# Reading a minibinder interface on acetaldehyde dehydrogenase

The surface this binder covers on acetaldehyde dehydrogenase from Celeribacter is made mostly of loops. One carries a pair of cysteines, another presents a tyrosine, a methionine and an arginine, and a third sets a phenylalanine among glycines. The 80-residue minibinder meets them mainly through its first and third helices.

Target sequence: MPLDRVTMTDAARALLAEIVAEYGPVMFVQSGGCCDGSSPMCFKEGDYMIGARDIKLGEVEGAPVWISESLFEIWKHSQMILDAGPGNGAGFSLDTGRGACFLSRARVFTDEEWAEFEPTEA

Starting binder: SIPAIEERMKNELQALVRARDPAAFRARVEENRDFLESEVDRMSKDGSVDPEDLRQMMNVHQLFLNFAKRQEKVLEKKLQ

A model of the two together, with the target as the first chain:
Amino acid sequence: MPLDRVTMTDAARALLAEIVAEYGPVMFVQSGGCCDGSSPMCFKEGDYMIGARDIKLGEVEGAPVWISESLFEIWKHSQMILDAGPGNGAGFSLDTGRGACFLSRARVFTDEEWAEFEPTEA
Amino acid sequence: SIPAIEERMKNELQALVRARDPAAFRARVEENRDFLESEVDRMSKDGSVDPEDLRQMMNVHQLFLNFAKRQEKVLEKKLQ
Repeated sequence: MPLDRVTMTDAARALLAEIVAEYGPVMFVQSGGCCDGSSPMCFKEGDYMIGARDIKLGEVEGAPVWISESLFEIWKHSQMILDAGPGNGAGFSLDTGRGACFLSRARVFTDEEWAEFEPTEA
Repeated sequence: SIPAIEERMKNELQALVRARDPAAFRARVEENRDFLESEVDRMSKDGSVDPEDLRQMMNVHQLFLNFAKRQEKVLEKKLQ
């Protein structure tokens, strides 16, 4: 299937490239409350301990994107679009203090898309 | 609670990003490190704590340590 649960804008791709050049491979965790609410958090790969209740939503530019079960129930009907814009970043995230930060945007799947993407990917 | 600790850490990280005095920065890092270590220790000894909550607290602790190392280098570069 060509449709992914998570994708990335060119702006986010550019920010990610800067971070990877500085820190190496990364992972994303969609925060539900860890130090910056709904913002995506960017960590060095392996710096965040993934638990039994975490779901891999997909990958963007080789970086895994993780989300909790509870957040997935909110997100499962939407494509997550990792974007970037002006800002100071979020909490522990590697984008903190860079003048630009990652953003999570949502696009609700059509009924047809959702049916094709449905729950075997959850 | 995890939500209360997350709210505290949000405020503390903002203060650390804004810090311009290395001594004040280090003191604040030590205070928060000690706080998080104490919380992890207390939760690890409490048999009624959900293991996933302990894991999340351990994540907050480790992420804070990594953040502090990274932010210290940022501060050093600003002062050069």

All structures and outcomes here are computational predictions of the interface, and none is backed by an experiment. Each mutant is built on and compared with the template, the best design up to that point. Mutations are always in the binder, and residues of the target are marked as such.

## Helix 1 and the cysteine loop

The first mutant is E7M, at a helix 1 glutamate with no lasting contact to the target. Relative to the template, it makes the predicted interaction neither stronger nor weaker, and the template stays. The methionine finds no steady partner either, which may explain the tie, although binder E6 loses its contact with target G33.

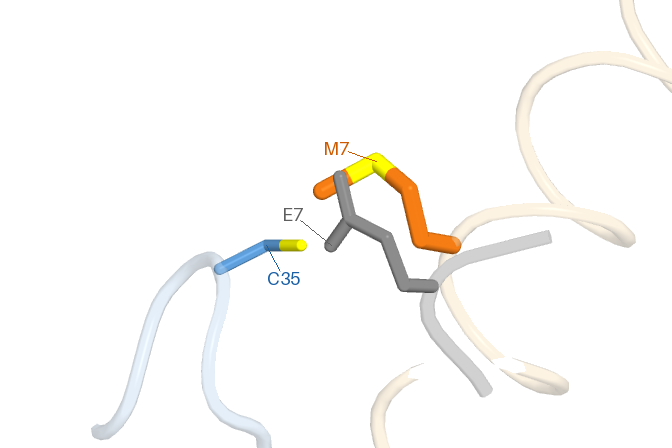
E7M near target C35, with the old side chain in gray, the new one in orange and the target in blue. Here and below, any dashes link polar atoms that lie close in one sampled model; the text follows the consensus of the predictions, so the two can differ.

Next, E6D shortens a glutamate lying against target G33 and C34, while E52R reverses the charge of a helix 3 residue resting on target R53. With both in place, binding is predicted to be weaker than for the template. No reliable bound arrangement emerges. Repulsion between the two arginines is a plausible cause, but the shorter reach at position 6 could also matter.

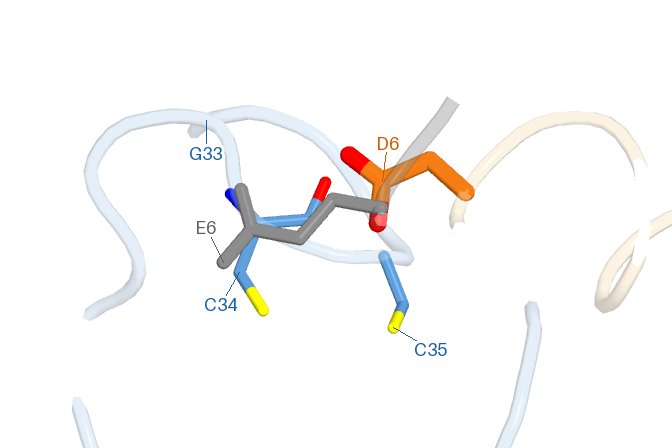
E6D beside target G33, C34 and C35.

## Around the target's aromatic residues

N59M replaces an asparagine that lies against target Y48 and M49 and hydrogen bonds to the latter's backbone. It comes with F64I, which removes a ring touching target F92. Predicted binding strength for this mutant is far lower than for the template, and its placement on the target is uncertain. Methionine lacks the amide's hydrogen-bonding groups and isoleucine lacks a flat aromatic face, so either could be responsible.

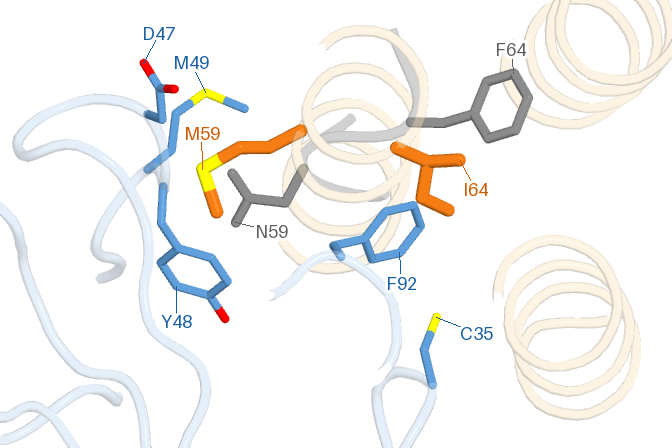
N59M and F64I laid onto the template's pose, with target C35, D47, Y48, M49 and F92.

E52W changes the neighbor of target R53, and R70L replaces an arginine that leans on target Y23 and L94 while hydrogen bonding to the backbone of target F92. The computed call is far worse, with no convincing docked structure. Leucine's side chain cannot donate that bond, and tryptophan offers bulk without negative charge, but their effects cannot be separated.

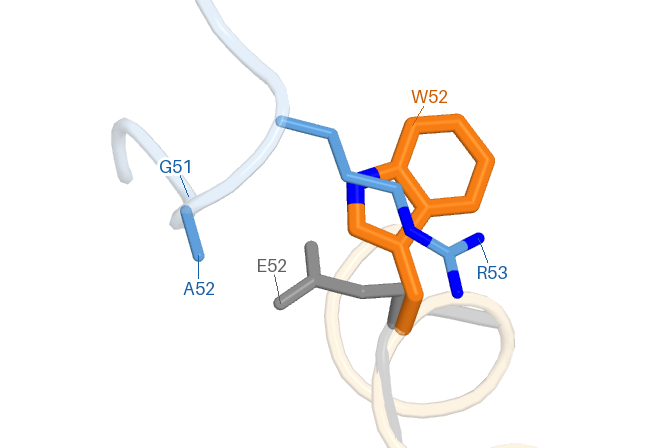
E52W laid onto the template's pose, beside target G51, A52 and R53.

L63G removes a helix 3 side chain that touches target F43, Y48 and F92. Relative to the template, it leaves the modelled interaction about as strong, and is not adopted. The glycine only grazes target F92. The contacts do not explain why so much packing can go at no apparent cost.

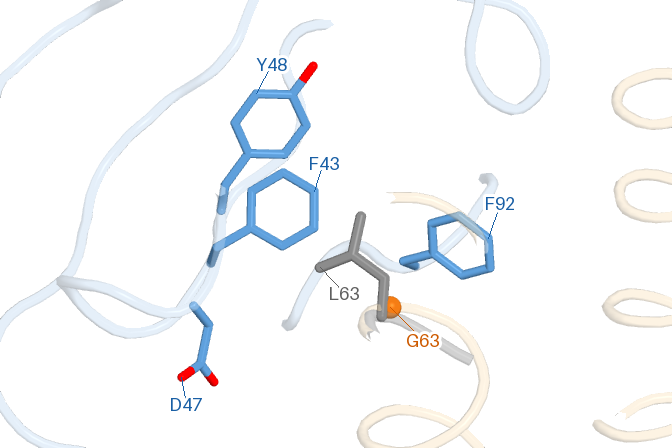
L63G among target F43, D47, Y48 and F92.

L13I reshapes a helix 1 leucine that sits against target G91 and F92. With it in place, expected binding is about the same as for the template, which keeps its leucine. Isoleucine reaches the same residues, suggesting that this contact tolerates a change in branching.

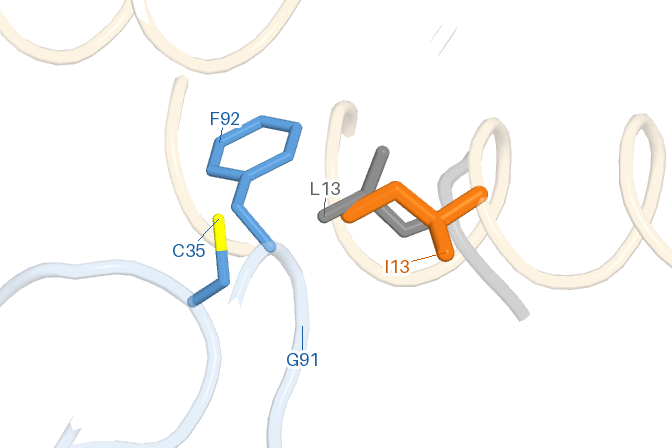
L13I with target C35, G91 and F92.

## The charged edge and the neighboring loops

E7M, at the glutamate with no steady partner, now comes with E52D, which shortens the acid resting on target R53. Predicted binding strength is higher than for the template, and both mutations are carried forward. Binder D52 forms a salt bridge with target R53, binder M7 brushes target C35, and binder E6 leaves target G33 and C34. Since E7M alone makes no difference, the aspartate probably supplies the gain by positioning its charge better, though the two could cooperate.

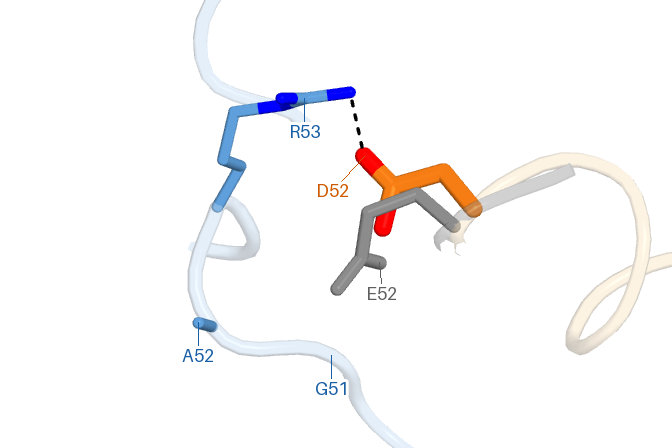
E52D beside target G51, A52 and R53.

On this new template, K10N replaces a lysine lying against target C35, and F67L replaces a ring that skims target G91 and F92. The prediction comes out far worse, and the binder has no well-defined position. Lost reach and charge at position 10, or lost aromatic surface at 67, could each contribute.

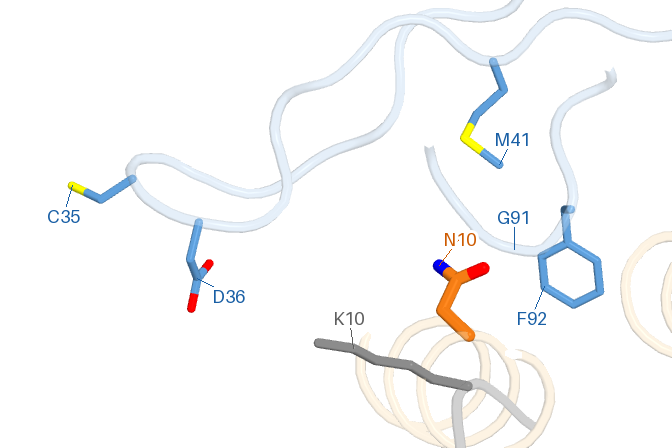
K10N with target C35, D36, M41, G91 and F92.

K10H alters the same lysine by target C35, while N59M removes the amide bonded to the backbone of target M49. Together they make the predicted interaction far weaker than the template's. The model is too uncertain to show new contacts. Both positions lose a polar group with a distinctive reach, which may matter, but neither mutation is tested alone.

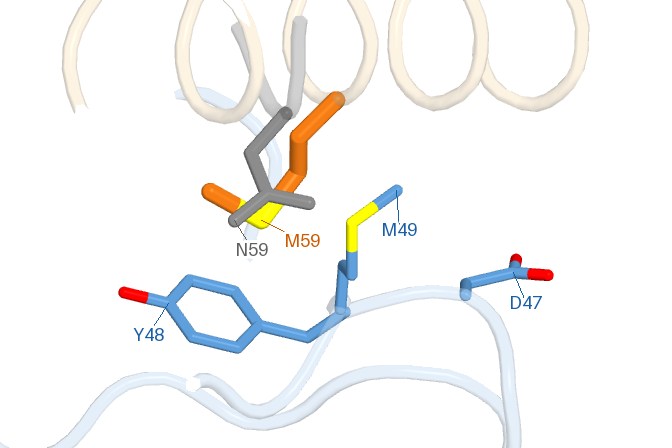
N59M facing target D47, Y48 and M49.

M58E puts an acid where a binder methionine rests against target M49. With it in place, computed binding is weaker than for the template. The glutamate makes only glancing contact with that residue, probably because a carboxylate prefers water to a nonpolar neighbor. Binder E6 regains target G33 and C34, and binder D52 adds packing against target R53, but these evidently do not compensate.

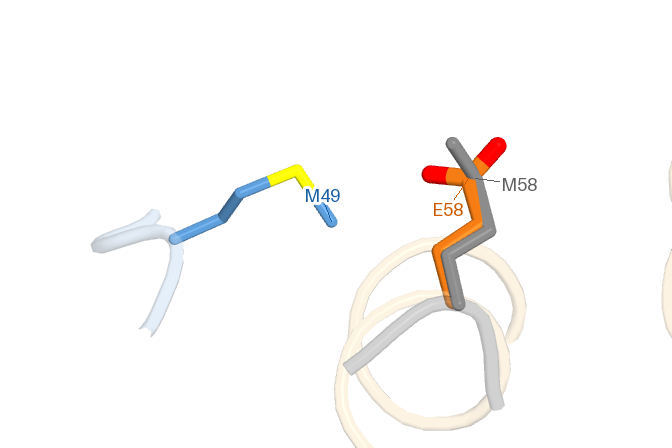
M58E next to target M49.

## The phenylalanine loop and the charged edge

D52A removes the acid paired with target R53, and R70N shortens the arginine that reaches target Y23, L94 and the F92 backbone. Binding strength in the model is far lower than for the template, and no trustworthy complex results. Alanine cannot form a salt bridge, and asparagine is probably too short to stand in for arginine, so both ends of helix 3's contact strip may loosen.

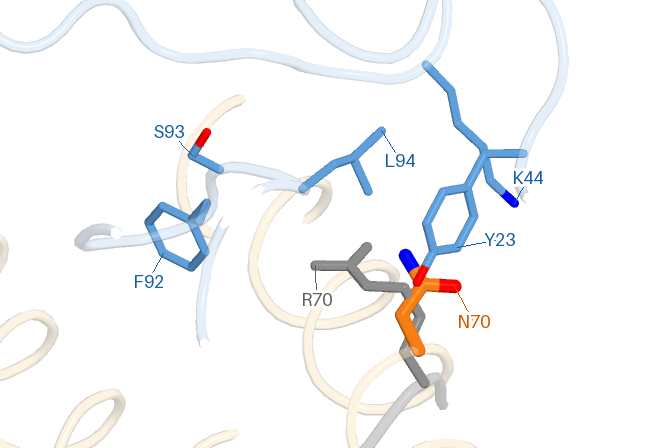
R70N with target Y23, K44, F92, S93 and L94.

L13V trims the leucine beside target G91 and F92. The predicted call is no difference, so the template is unchanged. Valine keeps both contacts, while binder M9 and F67 settle against target F92 and binder L63 against target Y48. As with isoleucine, a modest aliphatic side chain seems sufficient.

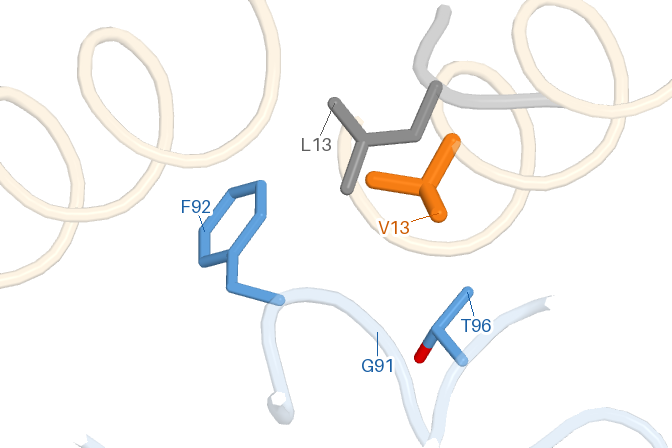
L13V with target G91, F92 and T96.

L13F enlarges that same leucine, and R55Y replaces an arginine that runs along target M49, I50 and G51, bonds to the target M49 backbone and pairs with target D54. Relative to the template, the two make the expected interaction far weaker. The mutant cannot be placed with confidence. Tyrosine cannot supply the salt bridge, and a ring at position 13 might crowd the target loop.

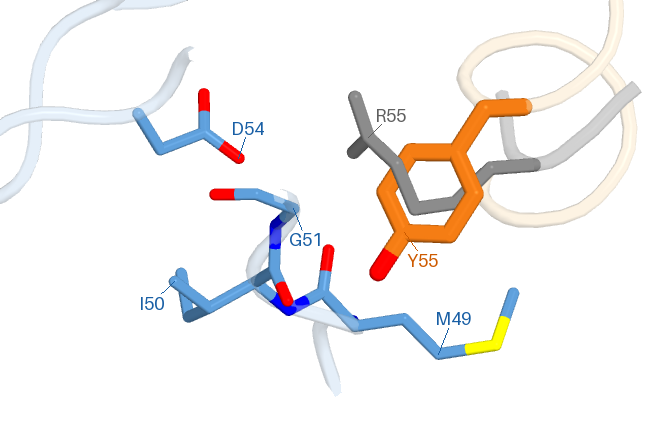
R55Y beside target M49, I50, G51 and D54.

Binder D50, in a loop, and binder D52 both form salt bridges with target R53. D50E lengthens the former and D52T neutralizes the latter. With these in place, predicted binding is far weaker than for the template, and the bound geometry is unresolved. The target arginine may need both the charge and the spacing of these acids, though the pair does not show which matters more.

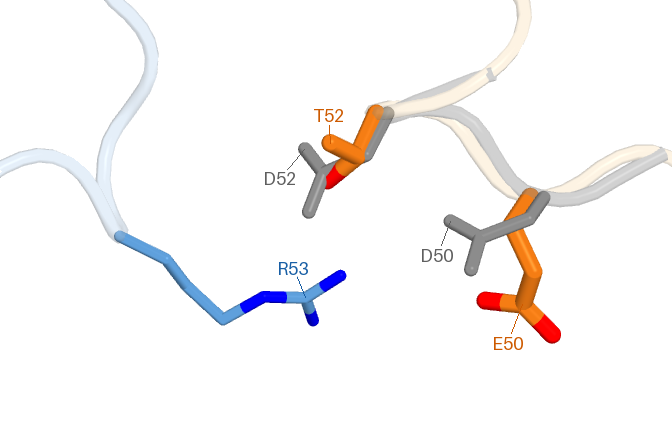
D50E and D52T laid onto the template's pose, around target R53.

## Along the face of helix 3

Q56Y replaces a glutamine hydrogen bonded to target Y48, and N59M replaces the asparagine against target Y48 and M49. Computed binding strength is far lower than for the template, with no dependable structure to inspect. Every mutant containing N59M so far fares badly, which casts suspicion on losing the backbone bond, although each carries a second mutation.

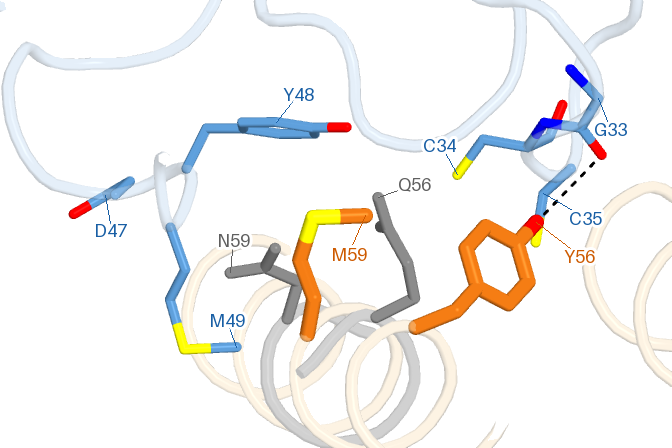
Q56Y and N59M with target G33, C34, C35, D47, Y48 and M49.

N11D changes a helix 1 residue with no regular target contact, and D52E returns the partner of target R53 to glutamate. The modelled verdict is worse. Binder D11 still has no steady partner, while binder E52 hardly reaches target R53 and the salt bridge is gone. This supports a preference for aspartate at 52, though the added charge at 11 may play a part.

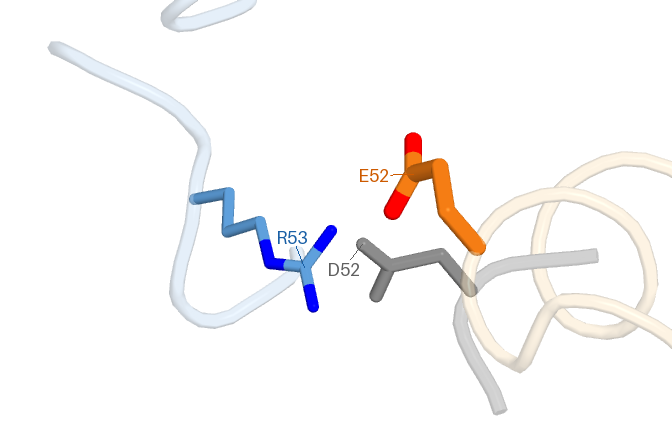
D52E beside target R53.

N59Y, on its own, swaps the asparagine that contacts target Y48 and bonds to the target M49 backbone for a large ring. It makes the predicted interaction far weaker than the template's, leaving no credible docking. Here position 59 is isolated. A compact amide probably fits against the target backbone in a way that neither tyrosine nor methionine can copy.

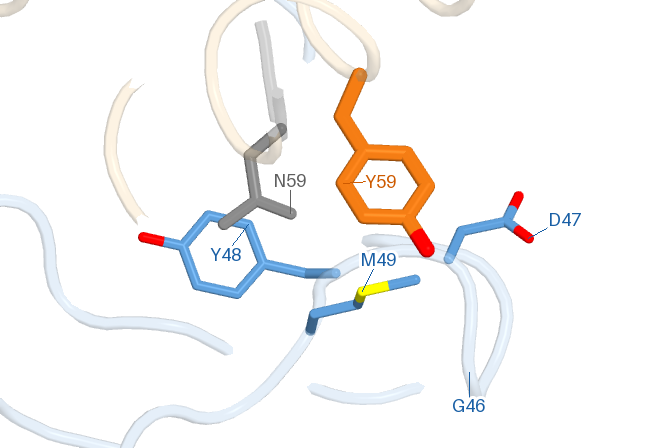
N59Y facing target G46, D47, Y48 and M49.

L63G is now made on the template carrying E7M and E52D, where the leucine touches target F43 and F92. With it in place, binding is predicted to be far stronger, and this mutant becomes the template. The glycine scarcely meets target F92, but the binder shifts. Binder E6 now lies against target G91 and F92, and binder K10 hydrogen bonds to the backbone of target G89. In exchange, binder L13 leaves target G91 and F92, and binder R55 gives up its bond to the target M49 backbone.

Glycine usually costs a helix some stability, but removing bulk here may let the binder settle differently against the phenylalanine loop. The same mutation is neutral in the starting design, so its benefit appears to depend on E7M, E52D or both.

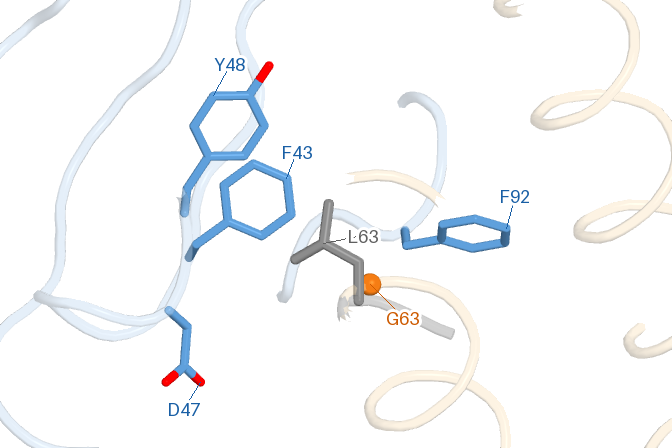
L63G with target F43, D47, Y48 and F92.

D52S removes the charge paired with target R53, and R55G deletes a side chain that lies on target M49 and G51 and pairs with target D54. Expected binding strength is far lower than for the template, and no clear binding mode remains. Neither replacement can form a salt bridge, which probably releases this edge, and glycine may also loosen the helix.

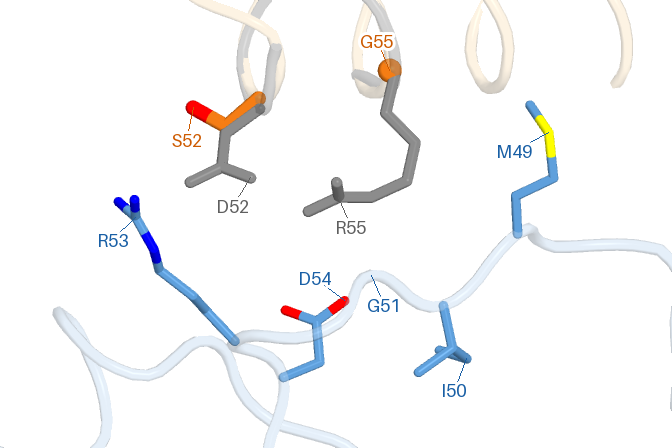
D52S and R55G laid onto the template's pose, with target M49, I50, G51, R53 and D54.

## The whole interface

The best design overall carries E7M, E52D and L63G. It is predicted to bind far better than the start, and its interface is modelled with confidence.

Final binder: SIPAIEMRMKNELQALVRARDPAAFRARVEENRDFLESEVDRMSKDGSVDPDDLRQMMNVHQGFLNFAKRQEKVLEKKLQ

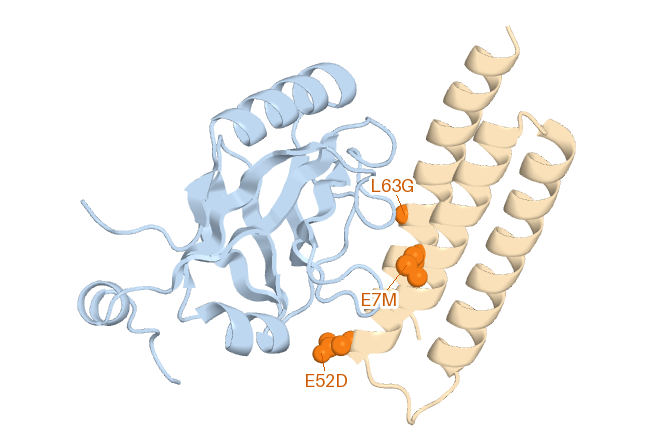
The final complex, with the target in pale blue, the binder in pale orange and the side chains that differ from the start as orange spheres.

At the charged edge, the predictions favor complementary partners: a short acid, binder D52, for target R53, and a long base, binder R55, for target D54. Beside them, they favor a small amide at binder position 59 to bond with the target M49 backbone, and nonpolar methionine at 58 to lie against that same residue.

Target F92 is surrounded by binder E6, M9, K10, F64 and F67, while binder R70 bonds to the backbone of target F92 and S93. Binder K10 also pairs with target D36, binder M7 rests on target C35, and binder Q14 bonds to target N88. The models favor keeping the aromatic rings and long basic side chains here, although the evidence for them comes from double mutants. Position 63 does best as glycine once M7 and D52 are present, and before that change position 13 accepts leucine, isoleucine or valine.

The predictions argue against an acid at binder position 58, a bulky replacement at 59, and combinations that remove the charged partners of target R53 and D54 or the backbone-bonding arginine at 70.